# Reading a minibinder's interface with a GMP phosphodiesterase delta subunit domain

An arginine rises from one strand of the site, a positive charge beside a broad stretch of hydrophobic side chains. It belongs to our target, a metazoan GMP phosphodiesterase delta subunit domain-containing protein.

The target sequence is: MWFSFRMASTFVFLLPARVPKKILKCKAVSRELNFSSTEQMEKFRLEQKVYFKGQCLEEWFFEFGFVIPNSTNTWQSLIEAAPESQMMPASVLTGNVIIETKFFDDDLLVSTSRVRLFYV

The starting minibinder, 71 residues long, is: NRSIKMTISLYVPNDEELVRRLSRVLRAIAGDRLEVEREGDQTVFRVTADGDDPAFFKADAIAAFVAFGAQ

In silico complex, binder last:
Amino acid sequence: MWFSFRMASTFVFLLPARVPKKILKCKAVSRELNFSSTEQMEKFRLEQKVYFKGQCLEEWFFEFGFVIPNSTNTWQSLIEAAPESQMMPASVLTGNVIIETKFFDDDLLVSTSRVRLFYV
Amino acid sequence: NRSIKMTISLYVPNDEELVRRLSRVLRAIAGDRLEVEREGDQTVFRVTADGDDPAFFKADAIAAFVAFGAQ
């Protein structure tokens, strides 16, 4: 209840970010999230979407599960790139890619963001 | 008070040019909240922020875009 009220008021800005072109050469990137929450969560999970010119090209679903209040938690994921022959060039991608990230507790939206990428 | 605090750790290959440019980008995003450390054959970039902090989402978005399918 308390947690839900506070999280429901958090909403997304469209944020710009610059990213090195060379990262498009990586075959994979590993992401590790270390987190703590002052409140219990029953089914903590994450949805991410990749938009290109407004069209969703990819969507990922990651589920952590139950979160004990004030515990220290680790959540690791491997992010693999498409084969290089299928990758669009940076000049096509820049300014046209939006990453949307949503954190949920089950069906309750905890936070959301949209980041527009510029390849430099 | 924020109820969620996060650290994102991004592991990339020890490519000198990639590491240099990514350090510059992430430092601009996160300032002193960025920690950079070499771990074996990878370099780790760590950004600590509240779960709704723009710095966290920018760093996470950089990590996530590598994985999307081209075309």

Everything said here about binding, structures and outcomes alike, comes from computational prediction rather than measurement. Each mutant is built on the running best, at first the starting design, and compared with it.

## The second helix and the paired strand

What happens if V66A trims a side chain late in the binder's second helix? The swap is predicted to be neutral. Valine touches target I23 and V29, while alanine reaches only I23, so the lost contact seems to matter little in this setting.

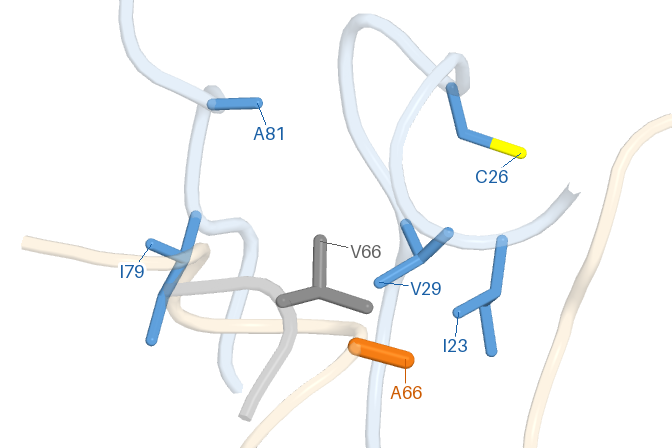
V66A is shown with the old side chain in gray, the new one in orange, and target residues including I23 and V29 in blue. Each close-up shows one of several predicted models, with close polar atoms joined by dashes; a bond that most other predictions lack is treated as absent in the text.

How does K5H, on the binder's first strand, fare? Predicted affinity is about the same. Lysine and histidine both pair with target S36 through a hydrogen bond between backbones, which either side chain can leave intact.

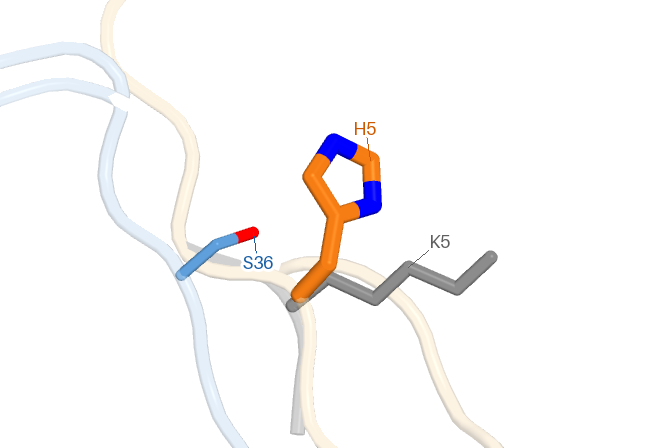
K5H is shown beside target S36.

Suppose that strand takes two aromatic rings, through I8Y and P13W? The mutant scores level with the start. Tyrosine lies against target R31, our arginine, and L33, just as isoleucine does. Tryptophan gives up proline's contact with target C26 and only grazes A28, so the added bulk finds little to hold.

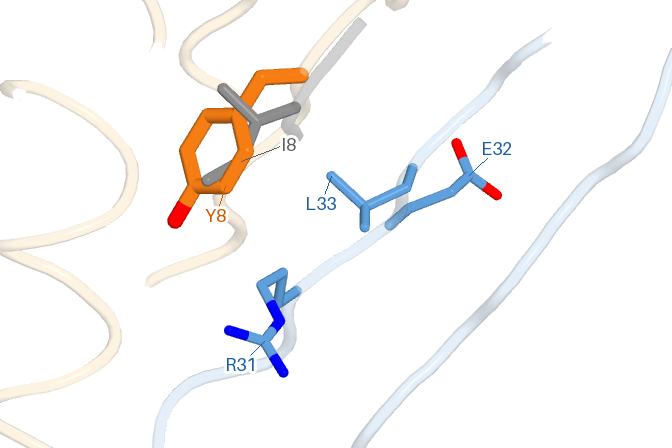
I8Y appears with target R31, E32 and L33.

Would a small polar residue, I8N, behave differently? It too is predicted to be neutral. Asparagine keeps target L33 and loses R31, while binder S9 settles against target E32. Position 8 apparently tolerates quite different side chains.

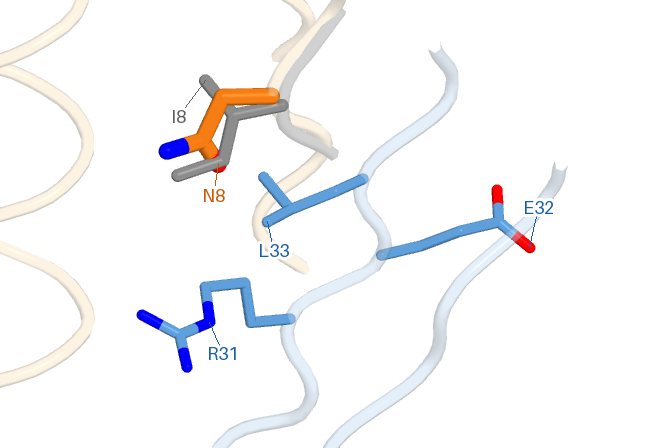
I8N is drawn alongside target R31, E32 and L33.

And Y11Q, farther along the strand? Predicted binding hardly changes. Tyrosine rests on target S30, pairs with its backbone and hydrogen-bonds to E32, whereas glutamine merely brushes target A28. Some packing disappears elsewhere too, and the contacts do not explain why these losses cost so little.

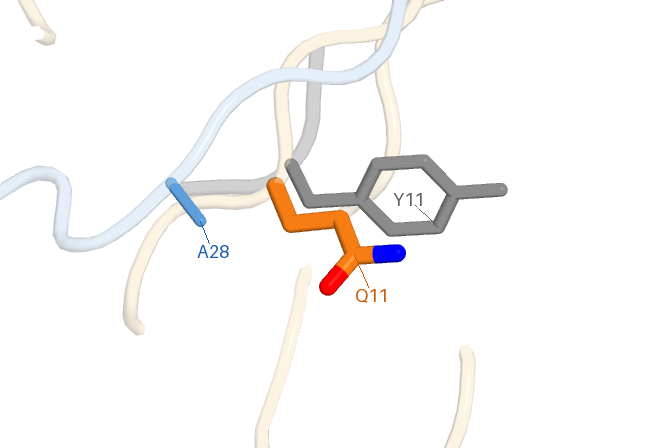
Y11Q is shown near target A28, with the old binder laid onto the new pose.

## Side chains facing the target's strands

What follows when D60K reverses a charge on the second helix? The swap is predicted to impair binding. Aspartate forms a salt bridge with target R31 and a hydrogen bond to Q48. Lysine instead leans on target F103 and bonds to S111, and binder I8 also loses touch with R31. A reasonable inference is that these new contacts cannot replace a negative charge paired with the arginine.

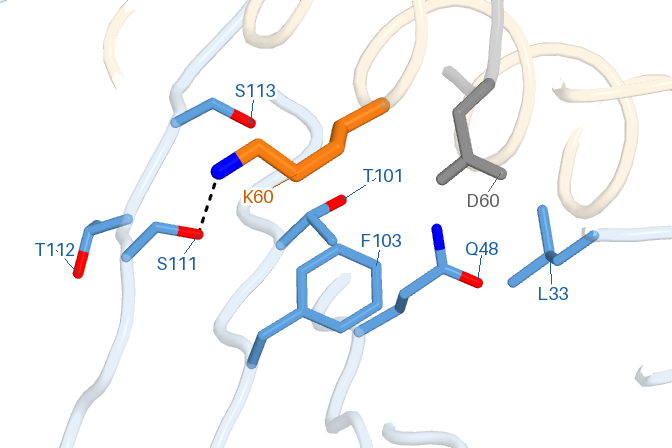
D60K is shown among target residues including Q48, F103 and S111.

What about K58R, which keeps its charge on the same helix? The mutant scores about the same as the start. Arginine preserves lysine's contact with target L15 and its hydrogen bond to the P16 backbone, though it loses A17. Both residues offer a long stem with a hydrogen-bond donor at the tip, which may make them interchangeable here.

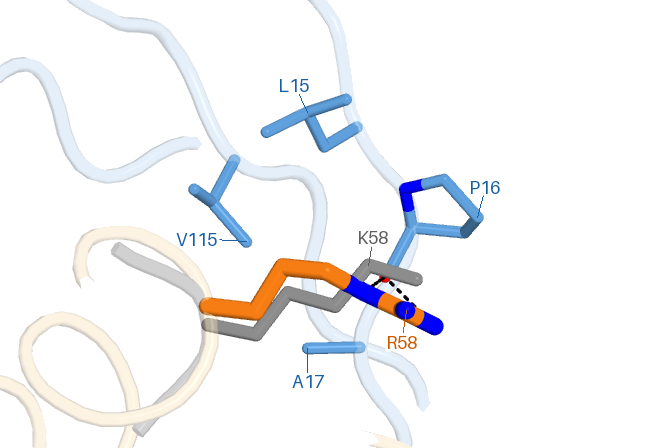
K58R appears with target L15, P16, A17 and V115.

Back on the first strand, what does M6Q do? Predicted affinity is lower. Methionine nestles among target F35, F44 and F103, while glutamine only skims L33, N34 and F35. Binder I8 and F57 lose packing as well. The two side chains are similar in length, so the likely problem is a polar amide facing a cluster of aromatic rings.

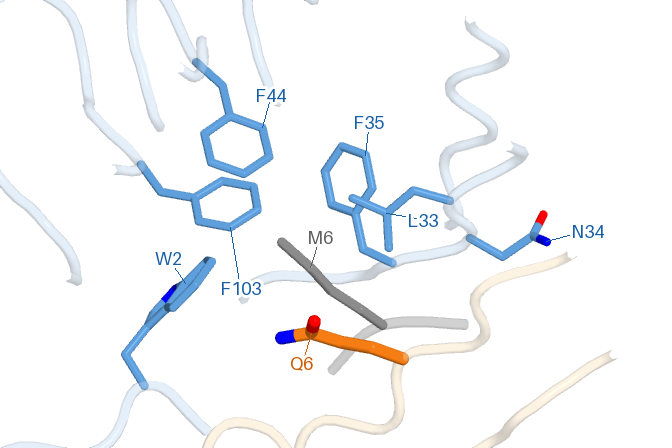
M6Q is drawn with target residues including F35, F44 and F103.

## Both ends of the second helix

What if G51I gives a side chain to the loop before the second helix? The swap is predicted to strengthen binding greatly, and this mutant replaces the start as the running best. Glycine scarcely reaches target S111. Isoleucine packs against target F44, F103 and S111, and its backbone hydrogen-bonds to S111. Binder M6 gives up F44 and gains target L33. Covering the aromatic cluster with another hydrophobic side chain probably accounts for the gain, perhaps helped by a less flexible loop.

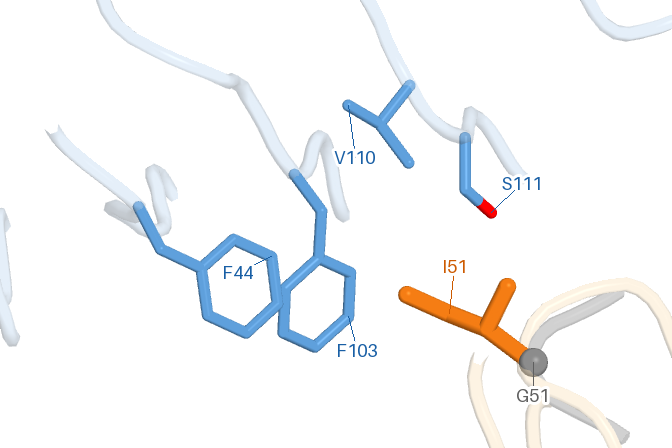
G51I is shown with target F44, F103, V110 and S111.

How does the design respond to F65A, which removes a ring late in that helix? It scores far above the running best, so F65A is carried forward with G51I. Phenylalanine contacts target L24, M87, L93, V97, I99, L117 and Y119. Alanine touches just target V19 and Y119, but its backbone now hydrogen-bonds to Y119. Perhaps the ring crowds this hydrophobic region, and a methyl group lets the helix seat more comfortably. Many contacts need not mean a good fit.

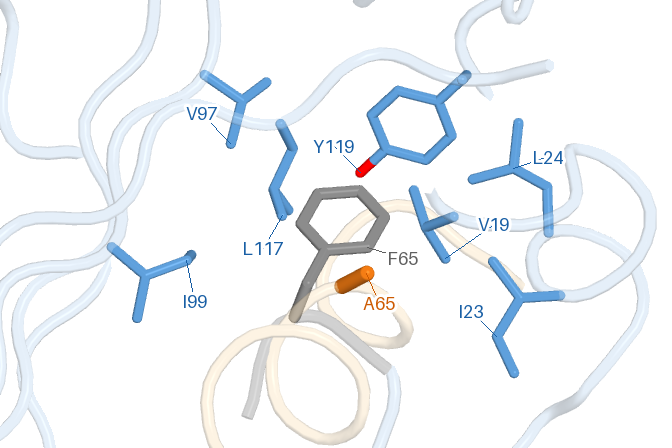
F65A appears amid target residues including V19, L24, I99 and Y119.

Does moving a side-chain branch matter, as I62L does one turn earlier? The change is predicted to be neutral. Both isomers rest on target V19, which seems to accept either shape, although binder P54 loses its contact with target L15.

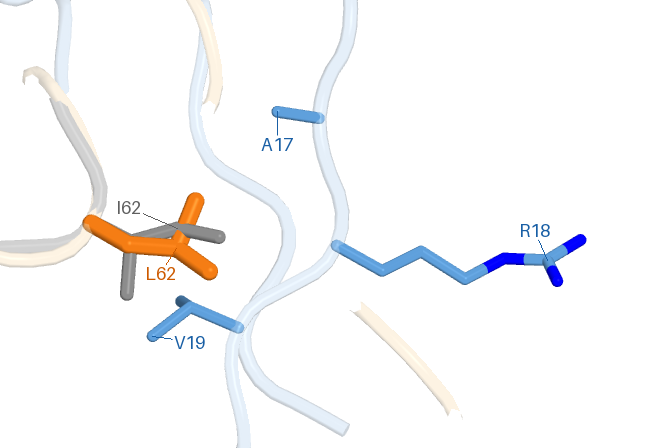
I62L is drawn beside target A17, R18 and V19.

What comes of F57I, trading a ring for a branched chain early in the helix? Predicted affinity stays about level. In the running best, phenylalanine touches target S113; isoleucine keeps that contact and adds L15. Binder I4, L10 and I51 each lose some packing, so gains and losses may offset each other.

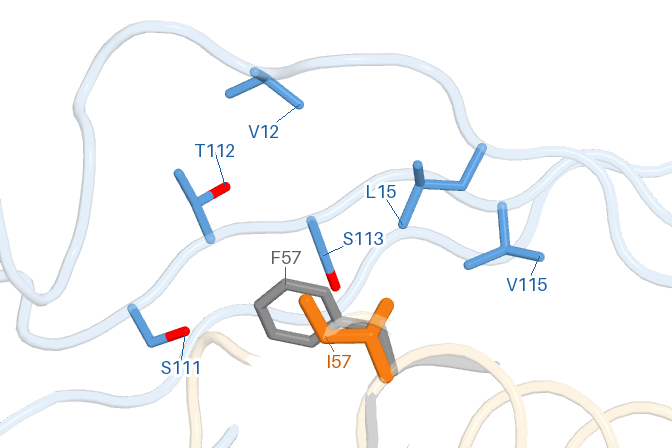
F57I is shown with target residues including L15 and S113.

## The loops and the neighbouring helices

Where do two loop swaps, D15A and I51M, leave the design? Together they are predicted to be neutral. Alanine loses aspartate's salt bridge with target K22 and finds no lasting partner. Methionine holds on to target F103 but lacks isoleucine's contact with F44. The salt bridge looks dispensable in this combination, though its effect is not tested alone.

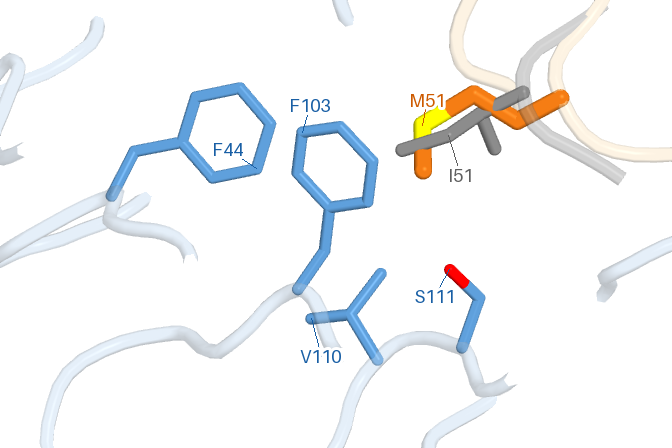
I51M appears with target F44, F103, V110 and S111.

Is anything altered by S3N, in the binder's opening loop? The mutant scores alongside the running best. Asparagine, like serine, lies against target T38 and pairs with its backbone. A further hydrogen bond to T38 disappears, along with some packing elsewhere, at no evident cost.

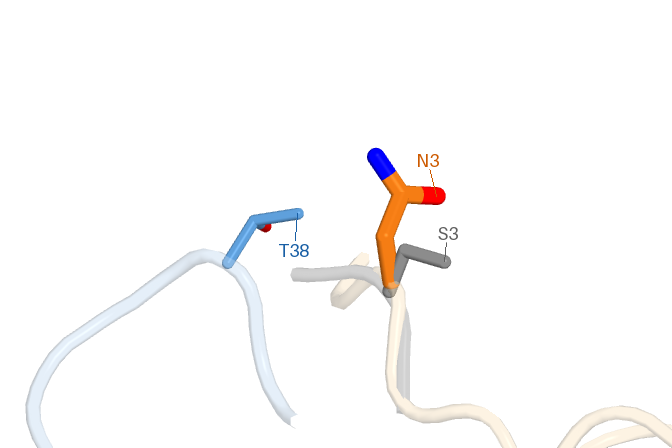
S3N is drawn next to target T38.

What should we expect from F68L, at the tip of the second helix? Predicted binding is essentially unchanged. Leucine retains phenylalanine's contacts with target V50, L93 and V97, while losing L57, S85 and M88. A smaller hydrophobic side chain seems sufficient here.

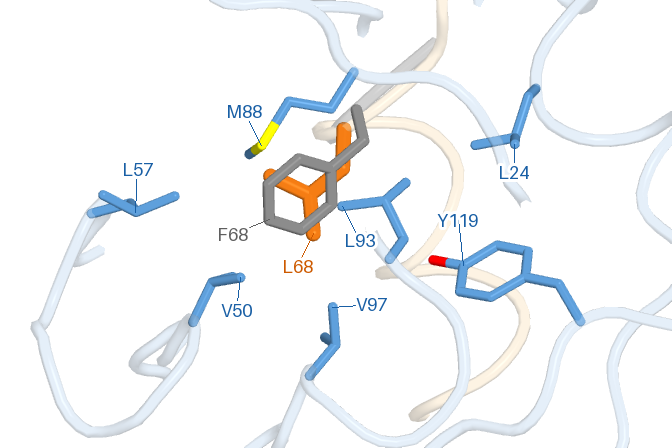
F68L is shown among target residues including V50, L57, L93 and V97.

What happens when K5P in the first strand accompanies D52N in the loop before the second helix? The pair is predicted to improve binding, and both swaps join the running best. Proline has no backbone amide hydrogen to donate, and lysine's pairing with target S36 gives way to glancing contact with N34, F35 and S36. Asparagine just grazes target V110 and S111, where aspartate has no steady partner.

Elsewhere, binder S3 loses its hydrogen bonds to target T38, but binder R2 gains a salt bridge with target E39. New hydrogen bonds link the binder's I51 backbone to target S111 and binder D60 to target T101. The benefit may come from this wider resettling, and neither swap can take the credit alone.

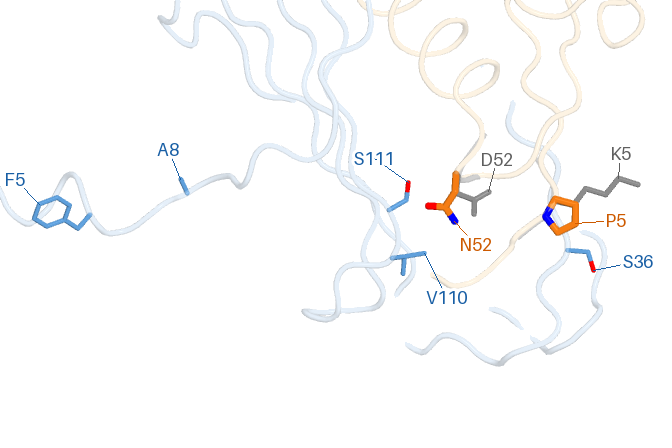
K5P and D52N appear with target residues including S36, V110 and S111.

How do R21E in the first helix and A63S in the second fare together? Predicted affinity barely moves. Glutamate rests on target P20 as arginine does, suggesting that this contact does not depend on charge. Serine, like alanine, only skirts target V29 and I79, adding a faint touch on R31.

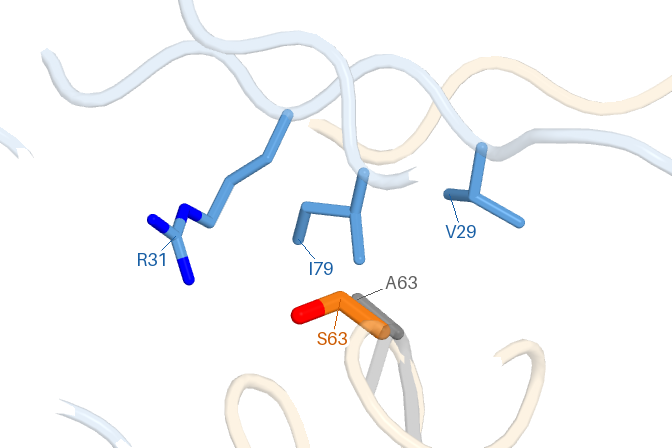
A63S is drawn near target V29, R31 and I79.

And if the loop swap I51M is paired with P54Y, at the start of the second helix? The combination is predicted to be neutral, and the running best stands. Methionine keeps target F44, F103 and S111 and adds V110, but the backbone hydrogen bond to S111 is lost. Tyrosine lies on target L15 as proline does. Much the same surface stays covered, which may explain the tie.

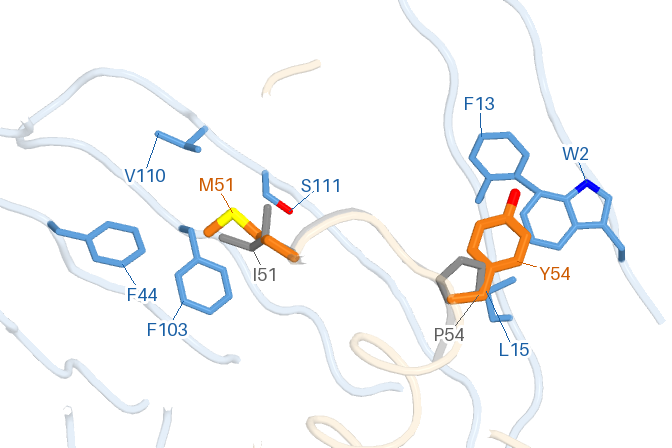
I51M and P54Y are shown with target residues including L15, F44, F103 and V110.

## What the target asks of a binder

The best design overall carries K5P, G51I, D52N and F65A. Its predicted affinity is far higher than that of the start, and its interface is modelled with confidence.

Its sequence is: NRSIPMTISLYVPNDEELVRRLSRVLRAIAGDRLEVEREGDQTVFRVTADINDPAFFKADAIAAAVAFGAQ

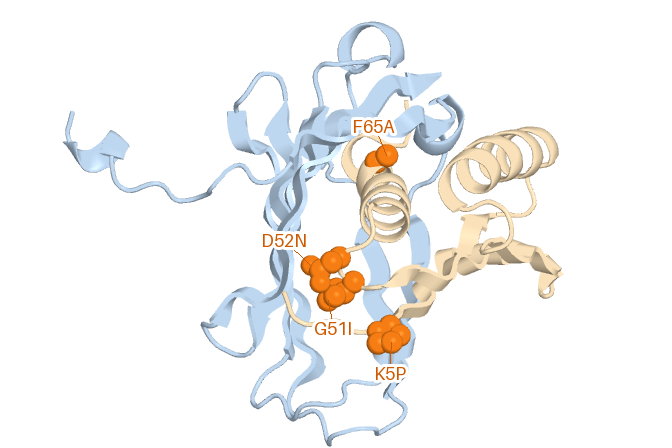
The whole final complex is shown with the target in pale blue, the binder in pale orange, and side chains that differ from the start as orange spheres.

The predictions favor a binder that pairs its first strand with the target backbone at S30, E32 and N34 and lays its second helix against the target's hydrophobic strands. They favor nonpolar cover for target F35, F44 and F103, supplied by methionine at binder position 6 and isoleucine at 51, where methionine is also tolerated in both combinations tried. Binder position 60 suits aspartate, facing target R31, and position 65 does far better with alanine than with phenylalanine. Binder P5 and N52 are favored as a pair.

Binder positions 57, 62 and 68 accept the other hydrophobic residues tried, position 58 accepts lysine or arginine, and position 8 is more permissive still. What the predictions advise against is a polar amide at binder position 6, a positive charge at 60, a bare glycine at 51 and a bulky ring at 65.